The target is a DNA-binding MarR family transcriptional regulator from Nonomuraea.

Target sequence: METARLLTLAERQFTQRISTALTSVGGTVDQWRVLGLLADGQGHPMTQVAEHVILAAPTVTKIVDKLVSQGLVYRRVDDADRRRVLIYASARGKAALRRWETAVEGERARLEQEAGEDLAQLAEVLTRIVARLS

Starting minibinder sequence: GEREKARIARVMKPMLNRLDSQLYIAEQELEWARRQRASDAPEVAALVKRLAREYREFKRIYEAFIQ

Structure prediction before any mutation:
């Protein structure tokens, strides 16, 4: 009971810190997760994007539309299956992702400094728990 | 032999498709950059030119190979 509540609180605090860091460089957590999938330079169908970020399709469509308006991603009909539309990151999108990853890593480093060895120990414990409960 | 050619074609075709996609996306980015009057439009144009050259060369090799 207390453990589950503490995990929820910790997750919210970490995510808020990451969100604040991303906002300072013009991104959001959702955009960061979408661009992260697209960084491999491959085309990804909308269904795969939605599965990756664990969001409903209409929500993902809005995120992708915003990224398109910013010139960070583009859509292309799949030549192999013209019923499918693939999502790609542009060169500008990959550059934005690099800046966003730098901001996120900076915030992770600050979190590690503030939490000391406790964060590393927690990660080890959580890794074992996830493996056992899988 | 025919089996070896088929194997090589299976490797080459995805590479050609990736170059095609990269070129298409770069062309879209150039159009966007020009509409926005972005200062990096010349750099994007240079990228498009390079990718177009790479695509044409790889396509020529691929098509000669599968004849």
């Amino acid at each position: 009971m207390e453990t589950a509540r503490l995990l929820t609180l910790a997750e919210r605090q970490f995510t808020q810190r990451i969100s604040t860091a991303l906002t300072s460089v013009g991104g959001t957590v959702d955009q960061w997760r979408v661009l992260g999938l697209l960084a491999d330079g491959q085309g990804h169908p909308m269904t795969q994007v939605a599965e990756h970020v664990i969001l409903a399709a209409p929500t993902v469509t809005k995120i992708v539309d915003k990224l398109v308006s910013q010139g960070l991603v583009y859509r292309r009909v799949d030549d192999a299956d013209r019923r499918r539309v693939l999502i790609y990151a542009s060169a500008r999108g990959k550059a934005a992702l690099r800046r966003w990853e730098t901001a996120v890593e900076g915030e992770r480093a600050r979190l590690e400094q503030e939490a000391g060895e406790d964060l590393a120990q927690l990660a080890e414990v959580l890794t074992r728990i996830v493996a056992r409960l899988s | 032999g025919e089996r070896e050619k088929a194997r090589i074609a299976r490797v080459m075709k995805p590479m050609l498709n990736r170059l095609d996609s990269q070129l298409y996306i770069a062309e879209q980015e150039l159009e966007w950059a020009r509409r926005q009057r972005a200062s990096d439009a010349p750099e994007v144009a240079a990228l498009v030119k390079r990718l177009a050259r790479e695509y044409r060369e790889f396509k020529r090799i691929y098509e000669a190979f599968i004849q």

All structures and effects on binding are computed rather than measured, and reflect how a predictive model judges each interface.

## Variant 1: E29F

E29F lowers predicted affinity relative to the starting design. Glu29, on the binder's first helix, forms a salt bridge with target Arg92 and hydrogen bonds to the backbone of Ala91 and Arg92. Phenylalanine can supply neither interaction, which may explain why the variant cannot be placed reliably on the target.

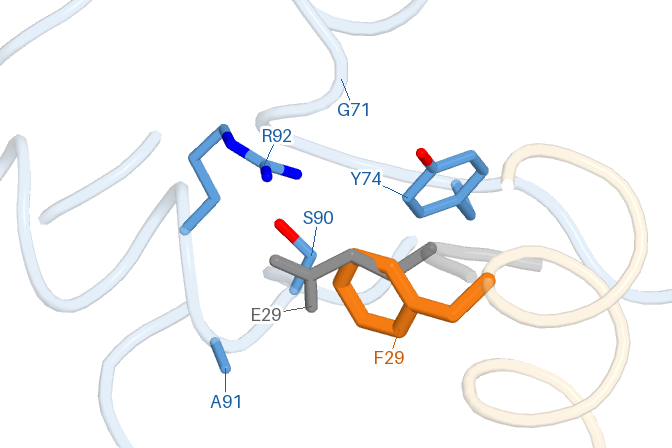
E29F overlaid on the earlier pose, with the old side chain gray, the new one orange and target residues, including Ala91 and Arg92, blue. Each close-up shows one of several predicted models, with close polar atoms joined by dashes; some don't hold up in repeat predictions, and the text doesn't count them.

## Variant 2: R18Y+E29F

R18Y+E29F also ranks lower. Binder Arg18, on the first helix, only grazes target Gln42. No dependable complex emerges, suggesting that tyrosine there cannot make up for the polar contacts lost with Glu29.

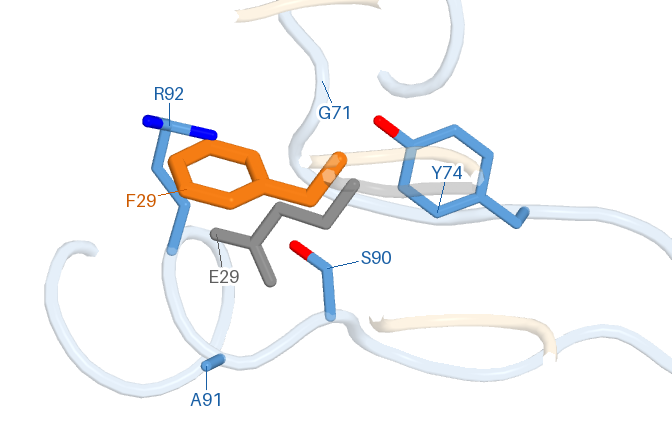
E29F on the earlier pose, near target Ser90, Ala91 and Arg92.

## Variant 3: Y24F

With Y24F, predicted affinity is lower. Tyr24, on the binder's first helix, rests against target Arg76. The change removes only a hydroxyl, yet the binding mode becomes uncertain, a result this contact does not explain.

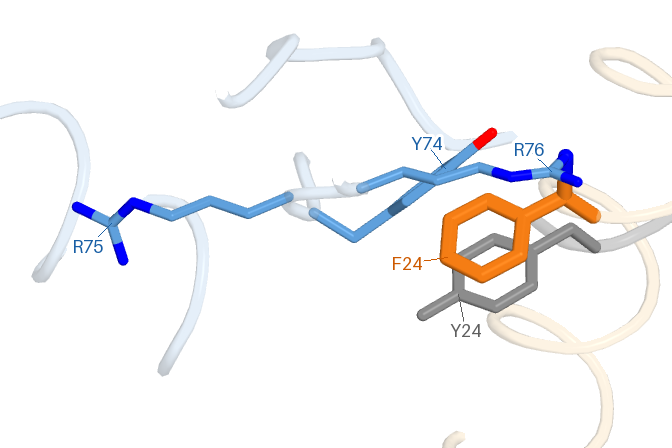
Y24F beside target Tyr74, Arg75 and Arg76.

## Variant 4: D20W+S21I

The pair D20W+S21I ranks lower. On the binder's first helix, Asp20 forms a salt bridge with target Arg76, though near the like-charged Asp79, and Ser21 hydrogen bonds to target Arg76 and Tyr88. The hydrophobic replacements leave the pose unresolved, plausibly through loss of these bonds, but their effects cannot be separated.

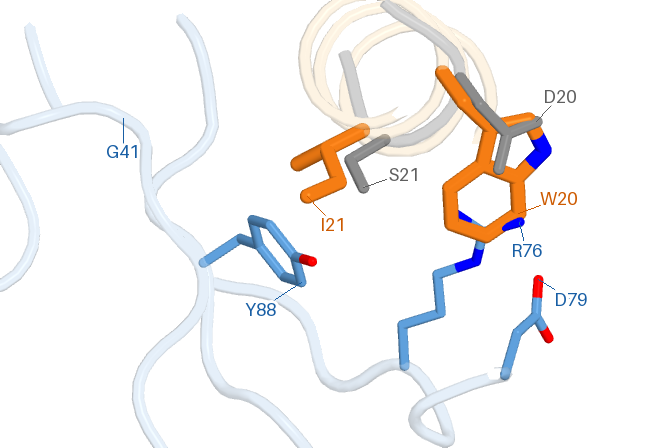
D20W+S21I on the earlier pose, near target Arg76, Asp79 and Tyr88.

## Variant 5: E29D

E29D gives much higher predicted affinity and becomes the working design. Aspartate retains the charge on a side chain one carbon shorter. It keeps the salt bridge with target Arg92 and trades the backbone hydrogen bonds for packing and a hydrogen bond with target Tyr74. The shorter reach may let the helix sit better against the strand carrying that tyrosine.

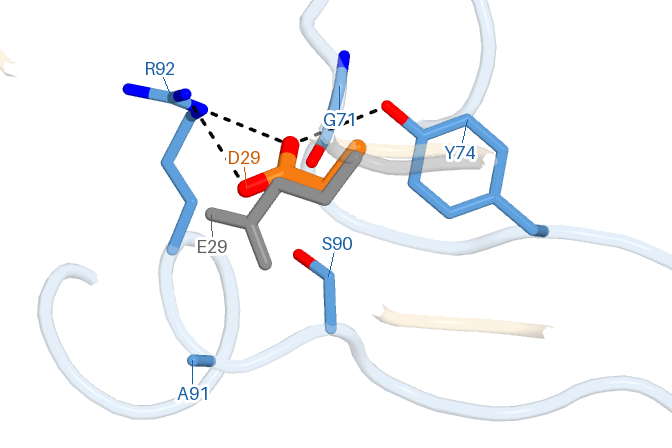
E29D among target Tyr74, Ser90 and Arg92.

## Variant 6: S21N+W32R

S21N+W32R ranks far below the working design. Binder Ser21 hydrogen bonds to target Arg76 and Tyr88, while Trp32, further along the same helix, lies against target Gln70, Gly71 and Arg92. The variant has no trustworthy pose, and either change could be responsible.

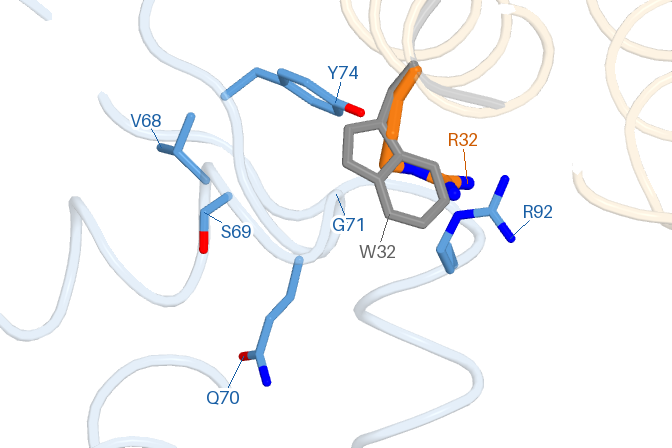
W32R on the earlier pose, near target Gln70, Gly71 and Arg92.

## Variant 7: I25R+D40E

Predicted affinity is much lower for I25R+D40E. Ile25, on the binder's first helix, nestles against target Tyr74, Tyr88 and Ser90, and Asp40, in a binder loop, pairs with target Arg92. The new contacts are uncertain. Burying a charge at position 25 could be costly, although the longer acid may also contribute.

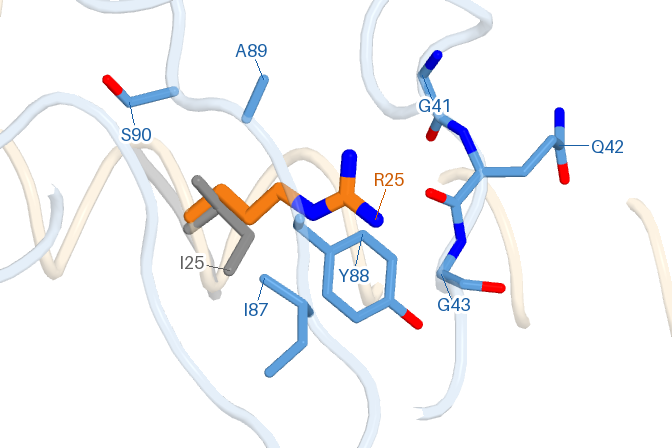
I25R on the earlier pose, near target Tyr88 and Ser90.

## Variant 8: W32R

Alone, W32R ranks far lower. Besides its packing, binder Trp32 donates a hydrogen bond to the backbone of target Ser69. Arginine yields no settled arrangement, perhaps because it removes the broad ring and brings positive charge near target Arg92.

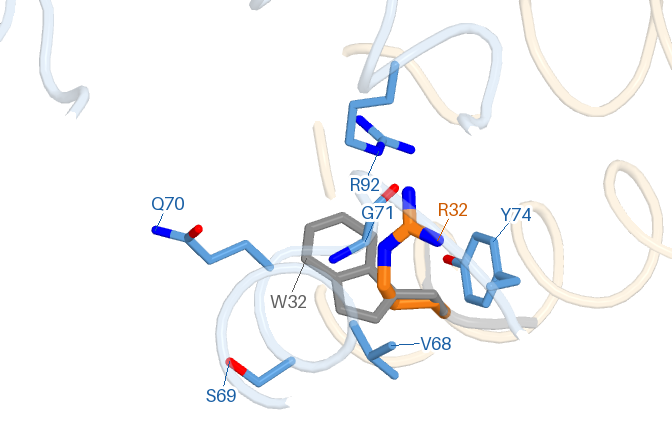
W32R on the earlier pose, near target Ser69 and Arg92.

## Variant 9: W32Q

W32Q likewise lowers predicted affinity sharply. Glutamine is neutral and can donate hydrogen bonds, yet the binder's placement is again doubtful. Lost ring packing over target Gln70, Gly71 and Arg92 therefore seems a better shared explanation than charge repulsion.

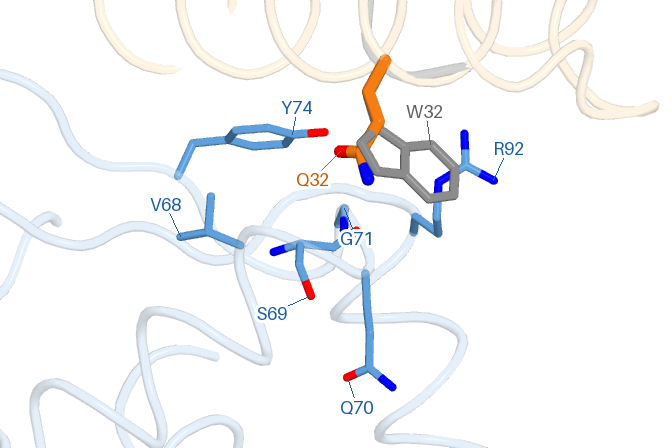
W32Q on the earlier pose, near target Gln70, Gly71 and Arg92.

## Variant 10: I25W

The I25W variant ranks much lower. Tryptophan preserves the hydrophobic character of binder Ile25 but produces no credible complex. The space bounded by target Tyr74, Tyr88 and Ser90 probably suits a compact, branched side chain.

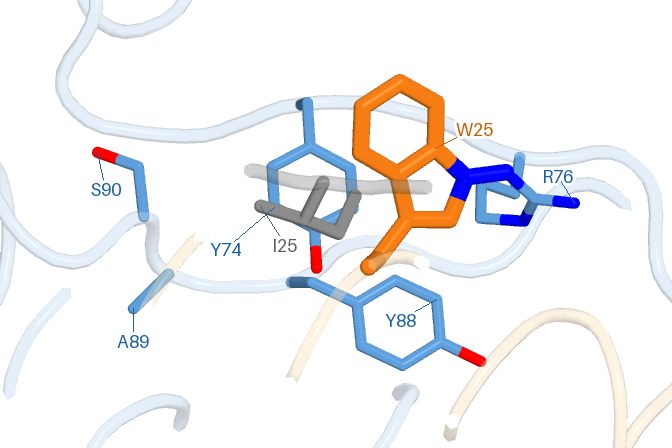
I25W beside target Tyr74, Tyr88 and Ser90.

## Variant 11: Q28F+A33L

For Q28F+A33L, predicted affinity is far lower. On the binder's first helix, Gln28 leans on target Tyr74 and Ala33 scarcely reaches target Arg92. Both changes add bulk and might crowd the interface, but without a reliable pose neither can be singled out.

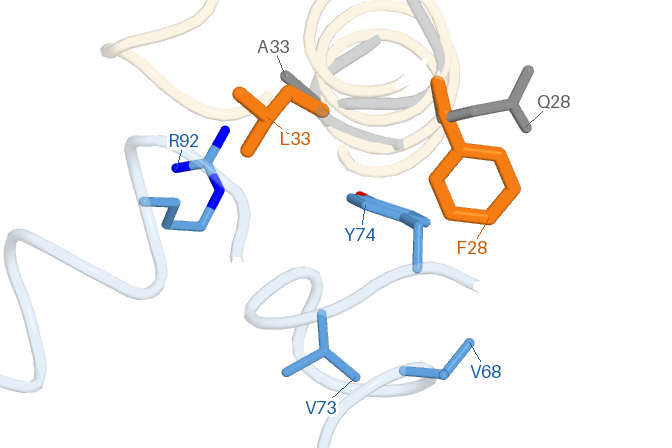
Q28F+A33L on the earlier pose, near target Tyr74 and Arg92.

## Variant 12: Q28I

Q28I also ranks far lower. The modelled complex is ill defined, possibly because isoleucine, branching close to the backbone, cannot lie along target Tyr74 as the binder's flexible Gln28 does.

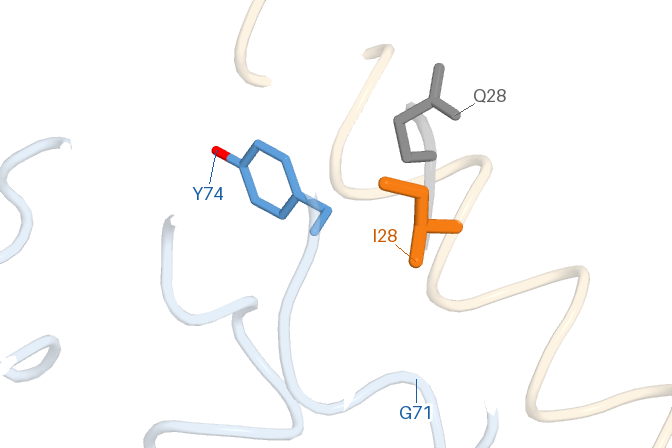
Q28I beside target Gly71 and Tyr74.

## Variant 13: Y24Q

Predicted affinity falls steeply with Y24Q. The ring of binder Tyr24 offers target Arg76 a flat surface, a common partner for arginine. Glutamine lacks that surface, which may be why no clear binding mode appears.

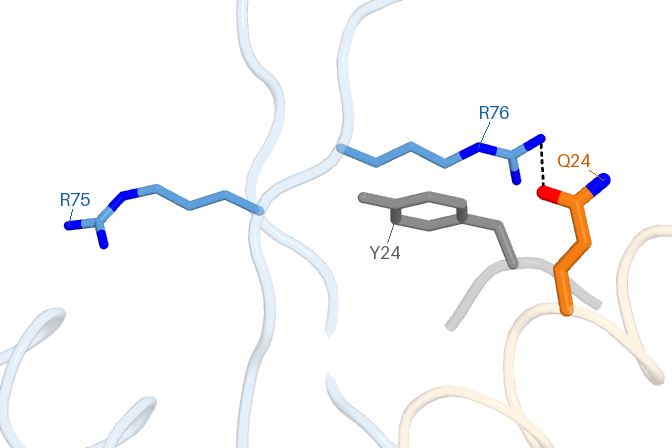
Y24Q beside target Arg75 and Arg76.

## Variant 14: Q28Y

Q28Y ranks far below the working design. A ring replacing binder Gln28 could in principle stack on target Tyr74, but no convincing pose results. As with isoleucine, a wider, less flexible side chain appears to fit poorly.

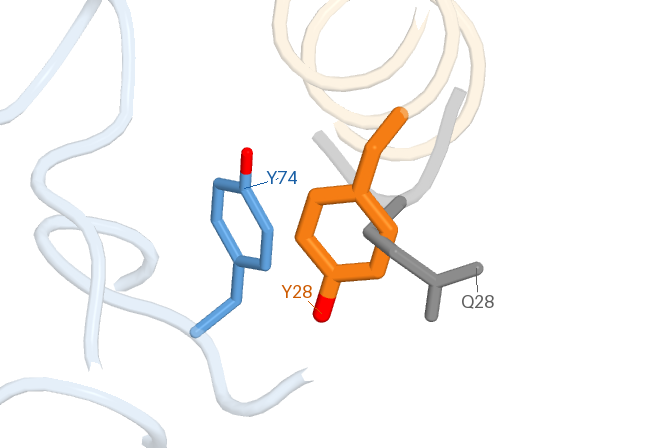
Q28Y beside target Tyr74.

## Variant 15: Q28M+V44F

Q28M+V44F has higher predicted affinity, and both changes join E29D in the working design. Binder Met28, unbranched and flexible, keeps the packing on target Tyr74 and adds a hydrogen bond to it through its own backbone. On the binder's second helix, Val44 only brushes target Arg92, whereas Phe44 sits against target Ala91. Either change could account for the gain.

Nearby contacts also rearrange. Binder Tyr24 gains a hydrogen bond to the backbone of target Arg75 and packing on Tyr88, and the backbone of binder Asp29 bonds to target Tyr74. Meanwhile, binder Ser21 loses its hydrogen bonds and Ile25 leaves target Tyr74.

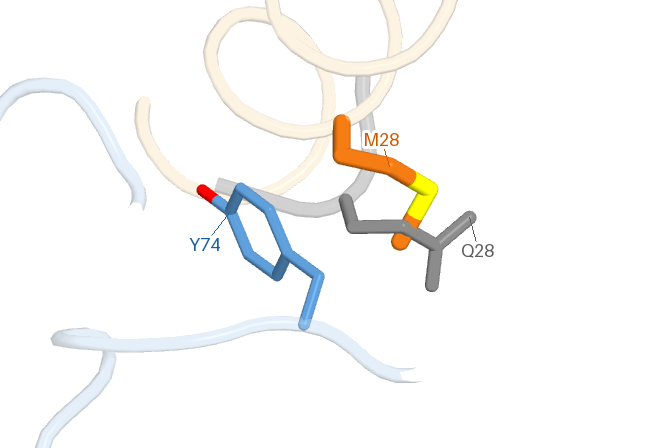
Q28M beside target Tyr74.

## Variant 16: I25L

I25L ranks much lower than the new working design. Binder Ile25 touches target Tyr88, and leucine reaches Tyr74 as well. However, the pose shifts, costing binder Tyr24 its packing on target Tyr88 and binder Asp29 its backbone hydrogen bond to target Tyr74. Merely moving a branch seems enough to unseat neighbouring residues.

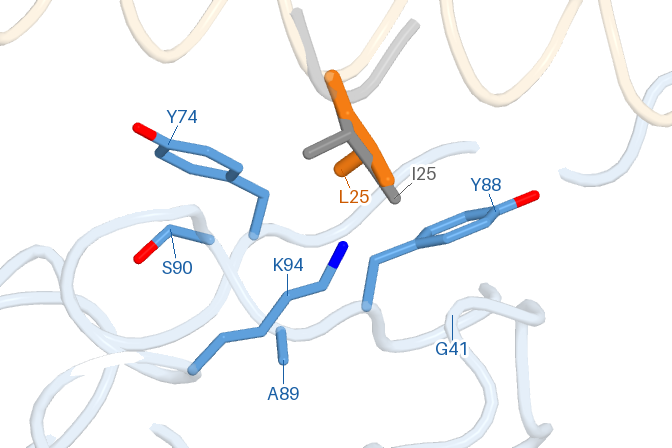
I25L beside target Tyr74 and Tyr88.

## Variant 17: I25F+W32R

I25F+W32R gives far lower predicted affinity. It replaces the binder's isoleucine against target Tyr88 and its tryptophan over target Gln70, Gly71 and Arg92, leaving the placement indeterminate. W32R is unfavorable alone in variant 8, so the phenylalanine's contribution is unknown.

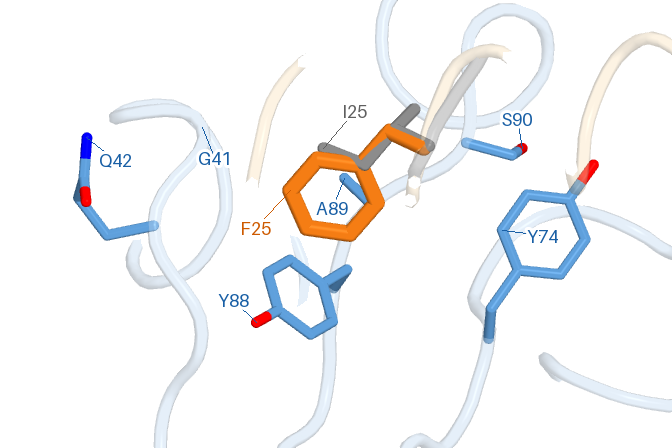
I25F on the earlier pose, near target Tyr74 and Tyr88.

## Variant 18: Y24F

Made on the current working design, Y24F ranks higher and is kept. Binder Phe24 gives up the hydrogen bond to the backbone of target Arg75, but stays against Arg76 and Tyr88 and now meets Tyr74 too. The same change ranks lower in variant 3, so the intervening changes presumably position the ring where added packing outweighs the hydroxyl.

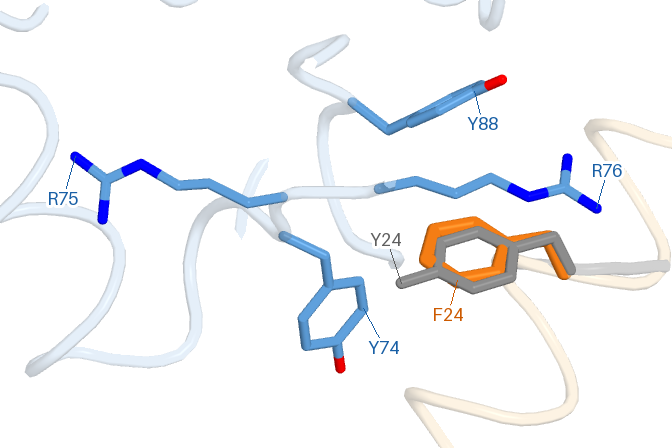
Y24F among target Tyr74, Arg75, Arg76 and Tyr88.

## What the predictions favor

The best design overall is Y24F+Q28M+E29D+V44F, which ranks far above the start and has a confidently predicted interface.

Final sequence: GEREKARIARVMKPMLNRLDSQLFIAEMDLEWARRQRASDAPEFAALVKRLAREYREFKRIYEAFIQ

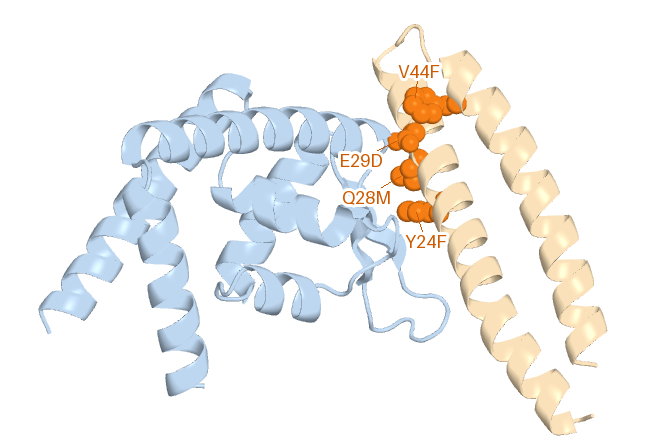
The final complex, with the target pale blue, the binder pale orange and side chains differing from the start as orange spheres.

The predictions favor a binder helix that covers target Tyr74, Arg76 and Tyr88 with closely fitting side chains. On the binder, this means an aromatic ring at 24, with phenylalanine preferred once the other changes are present, isoleucine at 25, and a flexible chain such as methionine at 28. Position 29 favors aspartate, which in the final complex hydrogen bonds to target Tyr74 and the Ala91 backbone and no longer pairs with Arg92.

Flanking this core, binder Trp32 covers target Gln70, Gly71 and Arg92, while binder Asp20 and Ser21 meet target Arg76 and Tyr88, respectively. Binder Phe44 adds packing on target Ala91, though its benefit is not separated from that of Met28. The predictions argue against replacing Trp32, enlarging or reshaping Ile25, putting rings or isoleucine at 28, and exchanging the acid at 29 or the polar pair at 20 and 21 for large hydrophobic residues.